Researcher: What surface does this nanobody cover on its target, UDP-4-amino-4,6-dideoxy-N-acetyl-beta-L-altrosamine N-acetyltransferase?
Target sequence: MSTHLCDFTTLNESQKEMILTWRNHENVKTFMYNAQIISQEEHLRFIESLKTSHDKRYFLVYHEEEAIGVIDFTHITPQRATIGLYANPTLSRKGLGKELMCAIISYGFETLHVKKLRAELFAFNTKAKALYEAFGFYETIRKTLNKHEIICMELAYENRPL
Starting nanobody: QVQLQESGGGLVQAGGSLRLSCAASGRTSSILNMGWFRQAPGTEREFVAAIIWSLGSTYYADSVKGRFTISIDKAKNTVYLQMNSLKPEDTAVYYCAALVRLSRSGVKRYWGQGTQVTVSS

A model of the two together, with the target as the first chain:
Amino acid sequence: MSTHLCDFTTLNESQKEMILTWRNHENVKTFMYNAQIISQEEHLRFIESLKTSHDKRYFLVYHEEEAIGVIDFTHITPQRATIGLYANPTLSRKGLGKELMCAIISYGFETLHVKKLRAELFAFNTKAKALYEAFGFYETIRKTLNKHEIICMELAYENRPL
Amino acid sequence: QVQLQESGGGLVQAGGSLRLSCAASGRTSSILNMGWFRQAPGTEREFVAAIIWSLGSTYYADSVKGRFTISIDKAKNTVYLQMNSLKPEDTAVYYCAALVRLSRSGVKRYWGQGTQVTVSS
Repeated sequence: MSTHLCDFTTLNESQKEMILTWRNHENVKTFMYNAQIISQEEHLRFIESLKTSHDKRYFLVYHEEEAIGVIDFTHITPQRATIGLYANPTLSRKGLGKELMCAIISYGFETLHVKKLRAELFAFNTKAKALYEAFGFYETIRKTLNKHEIICMELAYENRPL
Repeated sequence: QVQLQESGGGLVQAGGSLRLSCAASGRTSSILNMGWFRQAPGTEREFVAAIIWSLGSTYYADSVKGRFTISIDKAKNTVYLQMNSLKPEDTAVYYCAALVRLSRSGVKRYWGQGTQVTVSS
């Protein structure tokens, strides 16, 4: 499996543009806490801010030269990190979510050396919930944010599938 | 409770093959994934191969890709590891692992007792 991660701080202009298009796609943004259209200026400012960040890492993910999605880690400490992911919405093939999840688990445990991965997702995001559960994430708490139920999930290093 | 029973380890010459088996028994209805880890003396236990039960997808450590194949027989709740082109550095105790869902908010990892694989040069 030939998967590689391209750090957002190293992206060229074409890659930045592509990611913005994905992020603003209806099939992606409706699952984000901020579901509004992101301007080019906001996007570029965010990417620039990552160069000095101590607790965030964002990656464009390639599989055999195909850009398949984004994975991210936020609130990084020595013990834990919060994860995020979204697939390239222009690809129709199946299996993108599990490729991205494999990359998240490998990087989080083998490179960041954390002992716990956290995820937060809207309860209506049933596909992501099923994907996380298949890889061993379990629900810890639910909370409400402005009419939306949020599910918090965790995967401990000791329970890692890979 | 889930019990895991490994078999198929042994002594083999470099370049040879072995097939490990791990049968799960007990409360197996909620297995999420199964796989193999290994540990050589003086080292930490390391990932070898895994299969995600509901998805059927398989994953391998880089050191074994192309040589090892994980498979399952769901009817028997058994996972297999076919190990080909074995090298002396594959010498280790191989542990079967299963992750089982106990409830919406709980999972538990189970380990087998381990089976020795020794690859002689």

Modeller: It covers a helical patch around the target's K98, C102, A134 and F135, a strand carrying Y138 and E139, and the tail from N159 to L162. The binder's CDR2 lies on the helices, CDR3 reaches the strand and tail, and CDR1 and the framework also meet the tail. Numbering is sequential along each chain, with no antibody scheme. Every structure and effect here is computed, with no lab measurement behind it.

Researcher: Starting from that binder, do the substitutions S54→D and R101→L enhance binding?

Modeller: No, predicted binding falls sharply, so the start remains the working design. The binder's S54 in CDR2 only grazes the target's A134, and R101 in CDR3 grazes E133 and F137. The variant has no reliable pose, and such light contacts do not explain why.

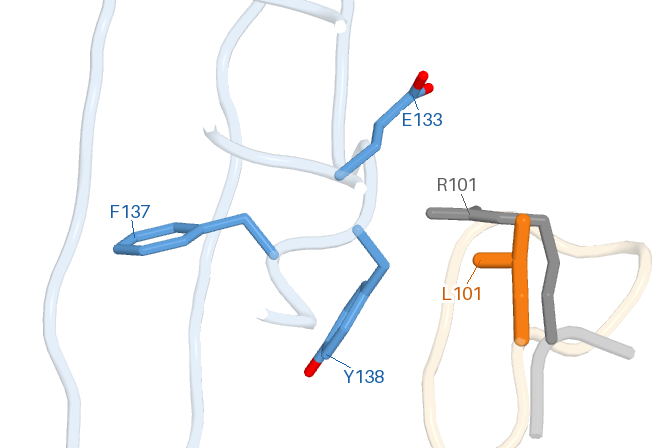
R101→L overlaid on the earlier pose near the target's E133, F137 and Y138, with the old side chain gray, the new one orange and target residues blue. In every panel, a dashed line is a polar contact in that particular model; some don't hold up in repeat predictions, and the text doesn't count them.

Researcher: Up, down or flat: how do I52→V and Y59→L in CDR2 affect binding?

Modeller: Far down in the prediction, so neither is kept. Valine keeps the target's A134 but loses F135, while leucine keeps C102 but loses F135 and L162. Both side chains are smaller, and together they seem to leave this hydrophobic patch underfilled.

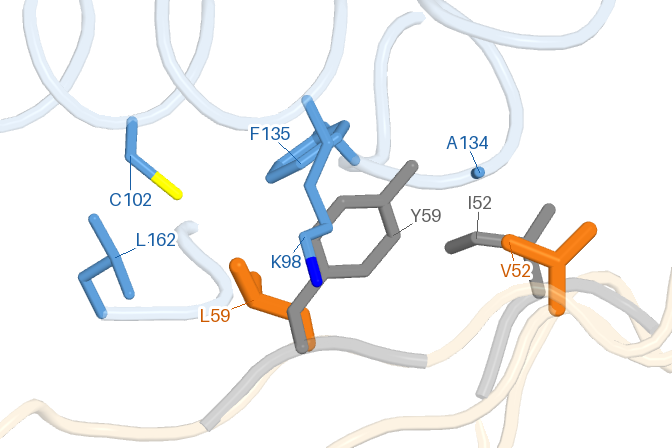
Y59→L and I52→V beside the target's C102, A134, F135 and L162.

Researcher: With L55→F and S105→T, would the binder do better or worse?

Modeller: Better, as modelled, and this becomes the working design. In CDR2, phenylalanine retains leucine's contacts with the target's K98 and A134 and adds L131. In CDR3, threonine rests against the target's E139, which serine only brushes. Both add nonpolar surface, and either could account for the gain.

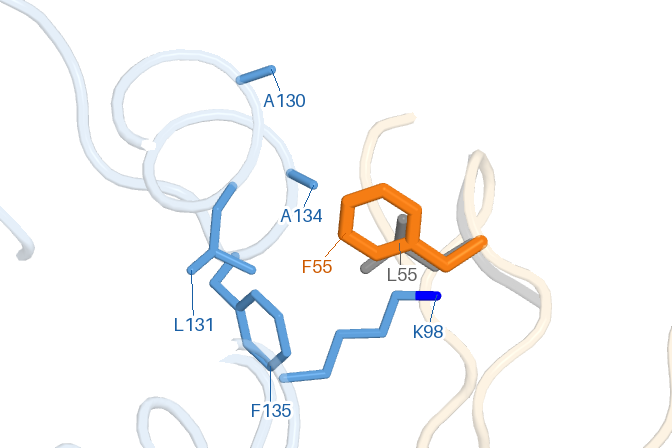
L55→F beside the target's K98, L131, A134 and F135.

Researcher: Do N33→Q and R101→I improve binding, or are they a liability?

Modeller: They are a large predicted liability and are dropped. In the working design, N33 of CDR1 sits against the target's P161, and R101 forms a salt bridge with the target's E133, though it also lies near the positive K129. The variant finds no dependable pose. Isoleucine cannot make that bridge, and the longer glutamine may crowd the tail.

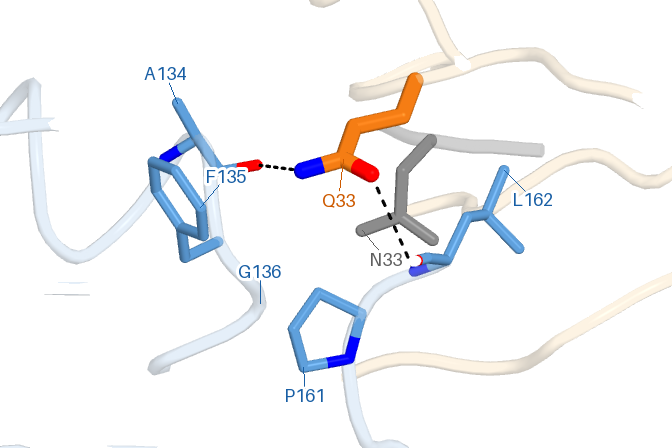
N33→Q near the target's F135, G136 and P161.

Researcher: Do N33→D and F55→L loosen the binder's hold?

Modeller: Yes, the predicted hold is greatly reduced, with no trustworthy pose, so both are discarded. Leucine gives up the ring that reaches the target's L131, but the starting binder docks with leucine there. Suspicion therefore leans toward aspartate, which would put a charge beside the target's nonpolar P161.

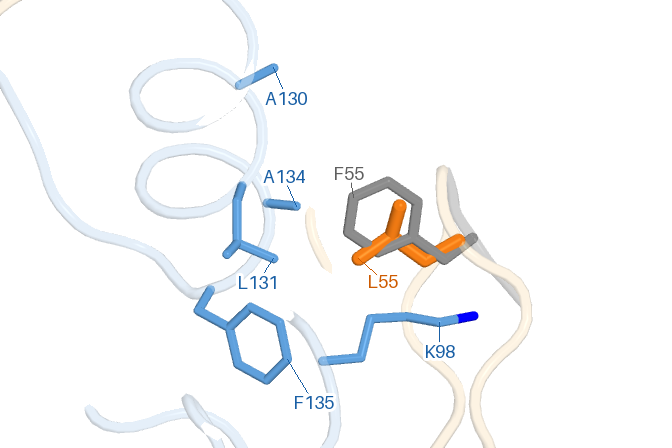
F55→L beside the target's K98, L131 and A134.

Researcher: Does W53→L in CDR2 enhance binding?

Modeller: Yes, it enhances predicted binding and joins the working design. Neither tryptophan nor leucine touches the target consistently. A new contact appears elsewhere, between the binder's K65 and the target's M1, but it hardly explains the gain. The smaller side chain may help CDR2 settle.

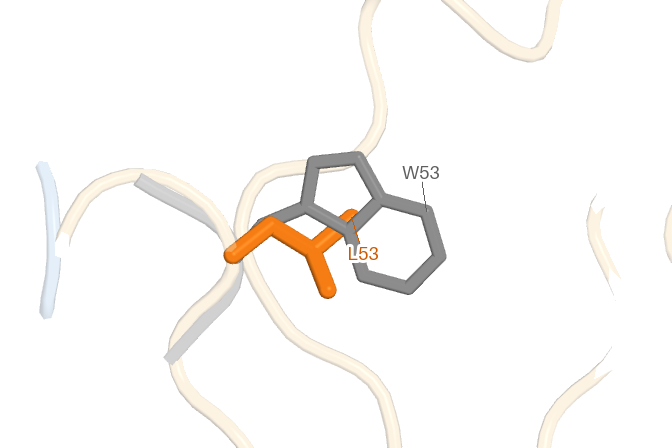
W53→L, with no target residue close enough to be drawn.

Researcher: Up, down or flat for T105→E and G106→E in CDR3?

Modeller: Flat in the prediction, so the working design stands. The binder's E105 still lies against the target's E139, and E106 skims Y138 as glycine does. Meanwhile, the binder's R101 trades its salt bridge for hydrogen bonds to the backbone of the target's E133 and F137, and K65 leaves M1. These changes may roughly cancel.

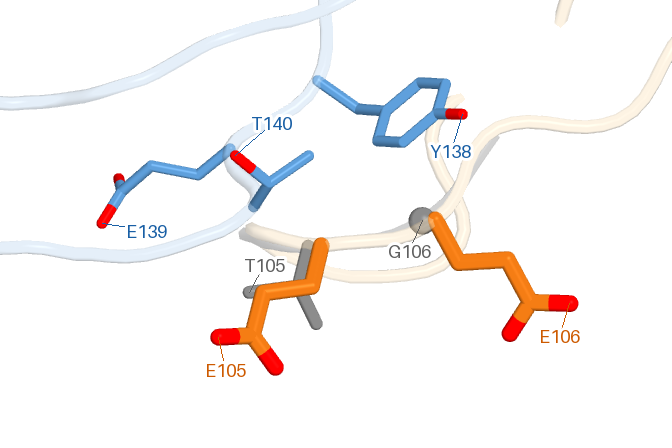
T105→E and G106→E beside the target's Y138, E139 and T140.

Researcher: Would T105→D bind better or worse than the working design?

Modeller: Worse, by prediction, so threonine stays. Aspartate replaces packing against the target's E139 with a nearby like charge, and the binder's R104 loses its backbone hydrogen bond to E139, although V107 gains the target's N159. Glutamate is tolerated in the previous pair, so charge alone is an incomplete explanation. Its longer chain may let it pack while pointing the charge away.

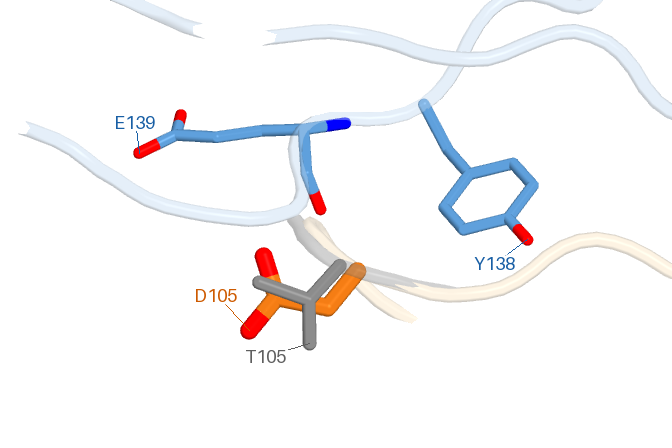
T105→D beside the target's Y138 and E139.

Researcher: Are N33→A and G106→A an improvement or a liability?

Modeller: They improve predicted binding, and both enter the working design. Each alanine makes only light contact, A33 with the target's P161 and A106 with Y138. Elsewhere, the binder's V107 gains the target's N159, and R109 packs against R160 despite their shared charge, while L99 loses G136 and K65 loses M1. A smaller residue at 33 may let the tail settle, or replacing glycine may steady CDR3, but the effects cannot be separated.

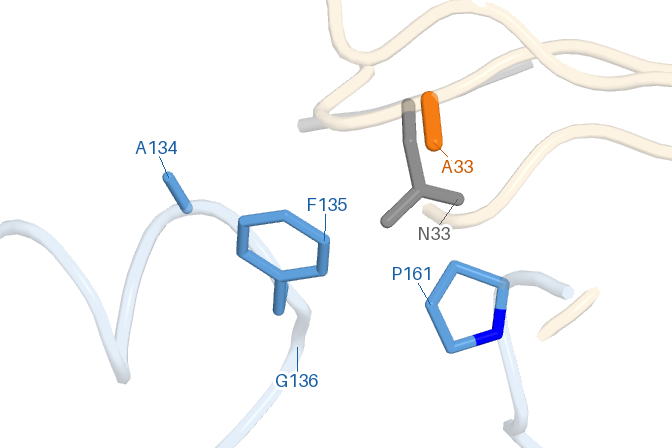
N33→A near the target's A134, F135, G136 and P161.

Researcher: Do V100→L and A106→S in CDR3 reduce the hold?

Modeller: No, the modelled hold is essentially unaffected, and neither is adopted. Position 100 has no lasting target contact with either residue, and serine brushes the target's Y138 just as alanine does. These mild changes at the margin apparently matter little.

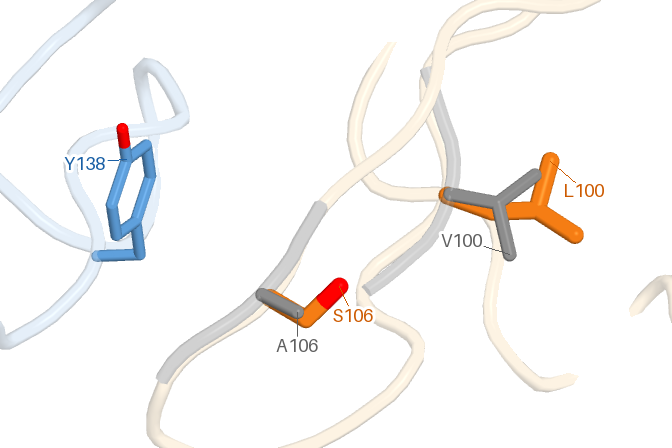
A106→S and V100→L, with the target's Y138.

Researcher: Do Y59→D and K108→E enhance binding?

Modeller: No, they greatly reduce predicted binding and are left behind. Aspartate keeps the target's L162 but loses C102 and F135, and it lies near the negative E110. In CDR3, glutamate loses lysine's faint touch on the target's N159. The binder's I52 also moves from A134 to L162. Exchanging a well-packed ring for a repelled charge looks the likelier cause, though it is not isolated.

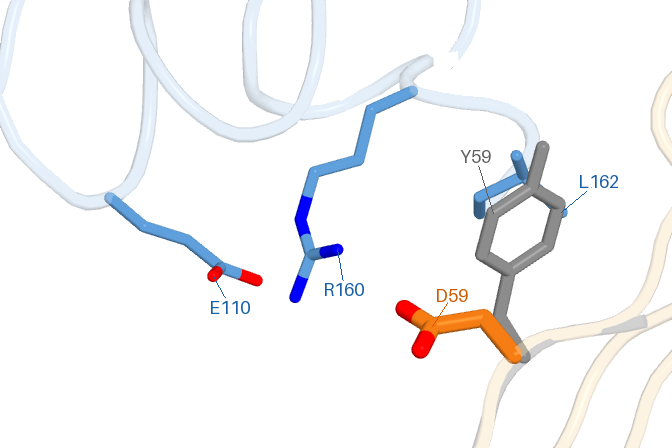
Y59→D near the target's E110, R160 and L162.

Researcher: Up, down or flat for L99→Y and R109→K in CDR3?

Modeller: Steeply down in the prediction, and neither is retained. The binder's L99 fits against the target's N159 and P161, while R109 hydrogen-bonds to N159 and to the backbone of R160. The variant has no credible pose. Tyrosine may be too bulky, and lysine lacks arginine's broad hydrogen-bonding group, so either could unseat the tail.

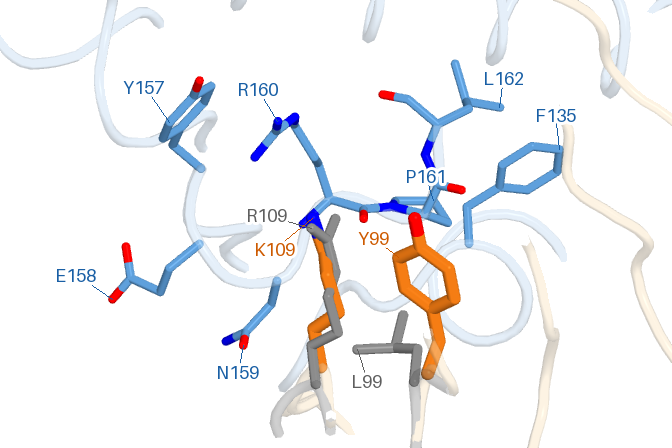
L99→Y and R109→K overlaid on the earlier pose, beside the target's N159, R160, P161 and L162.

Researcher: Would S57→E in CDR2 bind better or worse?

Modeller: Worse, as computed, so serine stays. Serine scarcely reaches the target's K98, whereas glutamate packs against it and forms a salt bridge. The binder's F37 also gains the target's L162. These contacts do not explain the loss, although an exposed salt bridge often fails to repay the cost of shedding water.

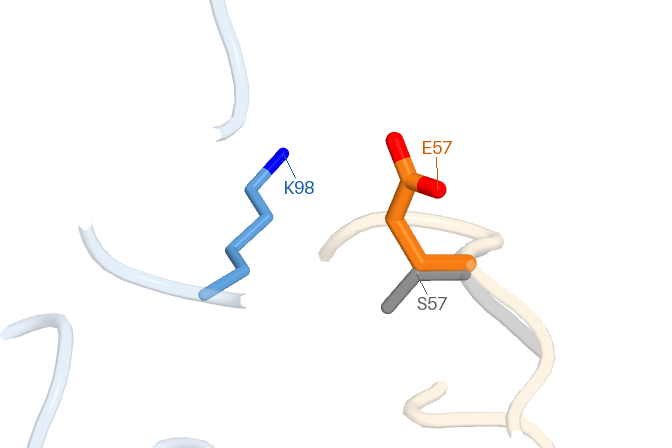
S57→E beside the target's K98.

Researcher: Is S29→F in CDR1 an improvement or a liability?

Modeller: Neither; it is predicted to be neutral, and the working design is unchanged. Serine and phenylalanine both lack a steady target contact, so the ring seems to have nothing to pack against.

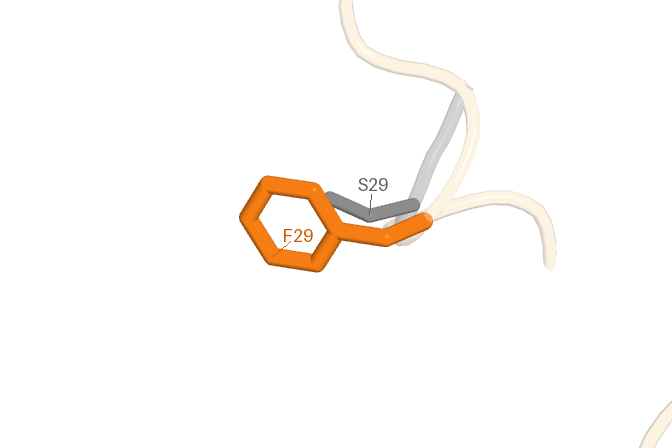
S29→F, with no target residue close enough to be drawn.

Researcher: Does L32→F, also in CDR1, weaken the hold?

Modeller: Yes, the predicted hold is reduced, and leucine remains. It lightly touches the target's E133, A134 and G136, while phenylalanine presses against A134 and G136. The closer contact brings no benefit, perhaps because a rigid ring fits awkwardly at the end of the helix.

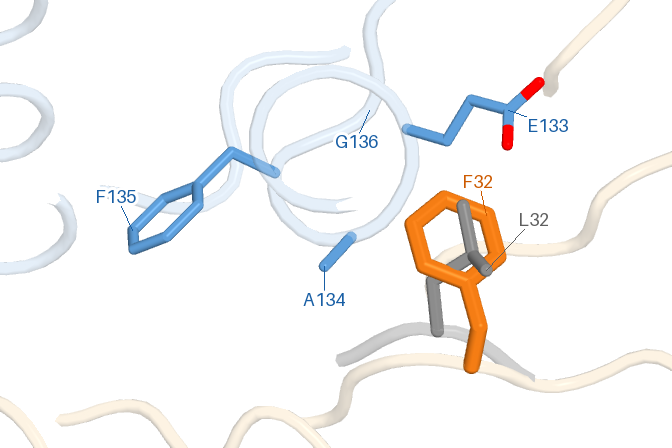
L32→F beside the target's E133, A134 and G136.

Researcher: Does F55→Y enhance binding?

Modeller: No, predicted binding is about the same, so phenylalanine is kept. Both rings lie against the target's K98, L131, A134 and F135. The ring appears to do the work, with the hydroxyl adding little.

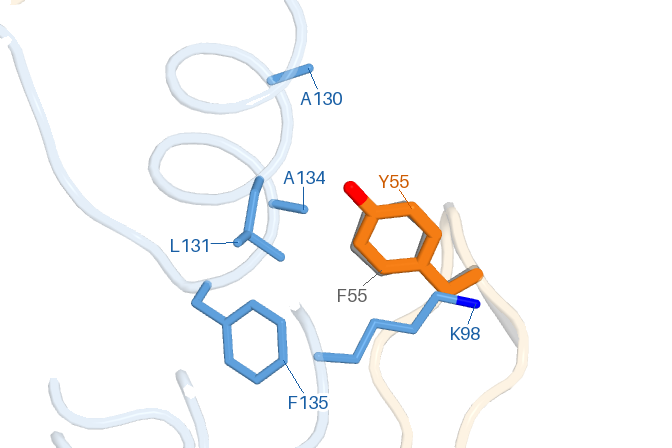
F55→Y beside the target's K98, L131, A134 and F135.

Researcher: Up, down or flat for L32→Q and R101→E?

Modeller: Far down in the prediction, with no reliable pose, so both are dropped. The binder's L32 and R101 now make only light contacts, both including the target's E133. Reversing the charge beside that glutamate could be repulsive. Every design replacing R101 fares badly, but each carries a second substitution, so arginine's importance remains an inference.

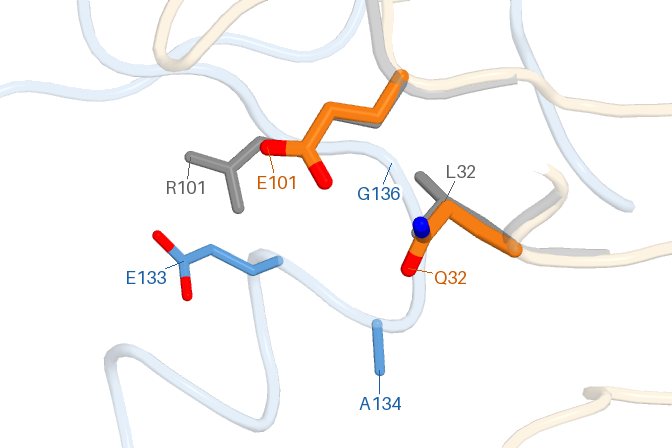
R101→E and L32→Q overlaid on the earlier pose, near the target's E133, A134 and G136.

Researcher: Would Y59→R with L99→G bind better or worse?

Modeller: Much worse, as modelled, and neither is carried forward. Arginine exchanges tyrosine's packing on the target's C102, F135 and L162 for a hydrogen bond to the L162 backbone. Glycine loses N159 and only grazes P161 and L162. The pose shifts: the binder's L32 and A33 move onto the tail, while F47 loses L162, I52 loses A134 and R104 loses its backbone bond to E139. Two hydrophobic supports appear to be removed at once.

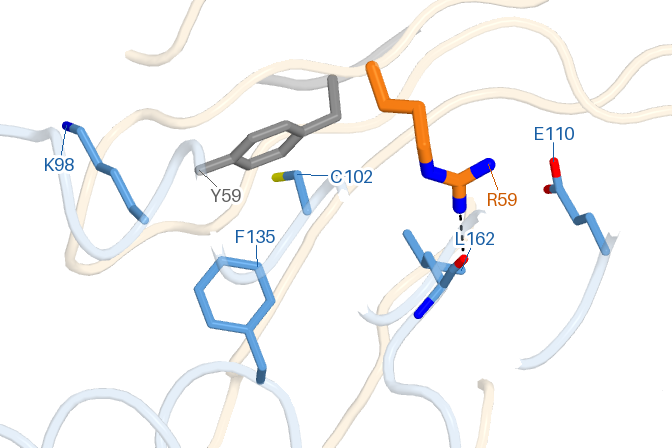
Y59→R near the target's C102, E110, F135 and L162.

Researcher: Which design is best overall?

Modeller: The one combining N33→A, W53→L, L55→F, S105→T and G106→A. It is predicted to bind far better than the start, with a confidently modelled interface.
Final nanobody: QVQLQESGGGLVQAGGSLRLSCAASGRTSSILAMGWFRQAPGTEREFVAAIILSFGSTYYADSVKGRFTISIDKAKNTVYLQMNSLKPEDTAVYYCAALVRLSRTAVKRYWGQGTQVTVSS

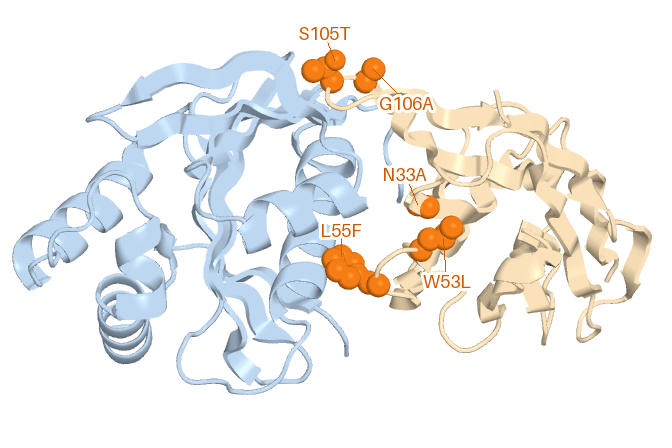
The final complex, with the target pale blue, the binder pale orange and the side chains that differ from the start as orange spheres.

Researcher: What does this target want from a binder?

Modeller: The predictions favor hydrophobic cover over the target's helices and tail. That means an aromatic ring at binder position 55 against K98, L131, A134 and F135, isoleucine at 52 on A134, F135 and P161, and tyrosine at 59 spanning C102, F135 and L162. The binder's F47, L99 and V107 complete the packing along the tail and strand.

They also favor keeping CDR3's polar contacts: R104 pairs with the target's E139 through backbone and salt bridge, with T105 packed alongside, and R109 hydrogen-bonds to the tail. Arginine at 101, a small residue at 33 and leucine at 53 look preferable too. Much of this rests on paired substitutions, so individual contributions are uncertain.

The predictions argue against shrinking or charging the hydrophobic supports, and against aspartate at 105, phenylalanine at 32 or glutamate at 57. Those last two show that an added contact, even a salt bridge, need not improve predicted binding.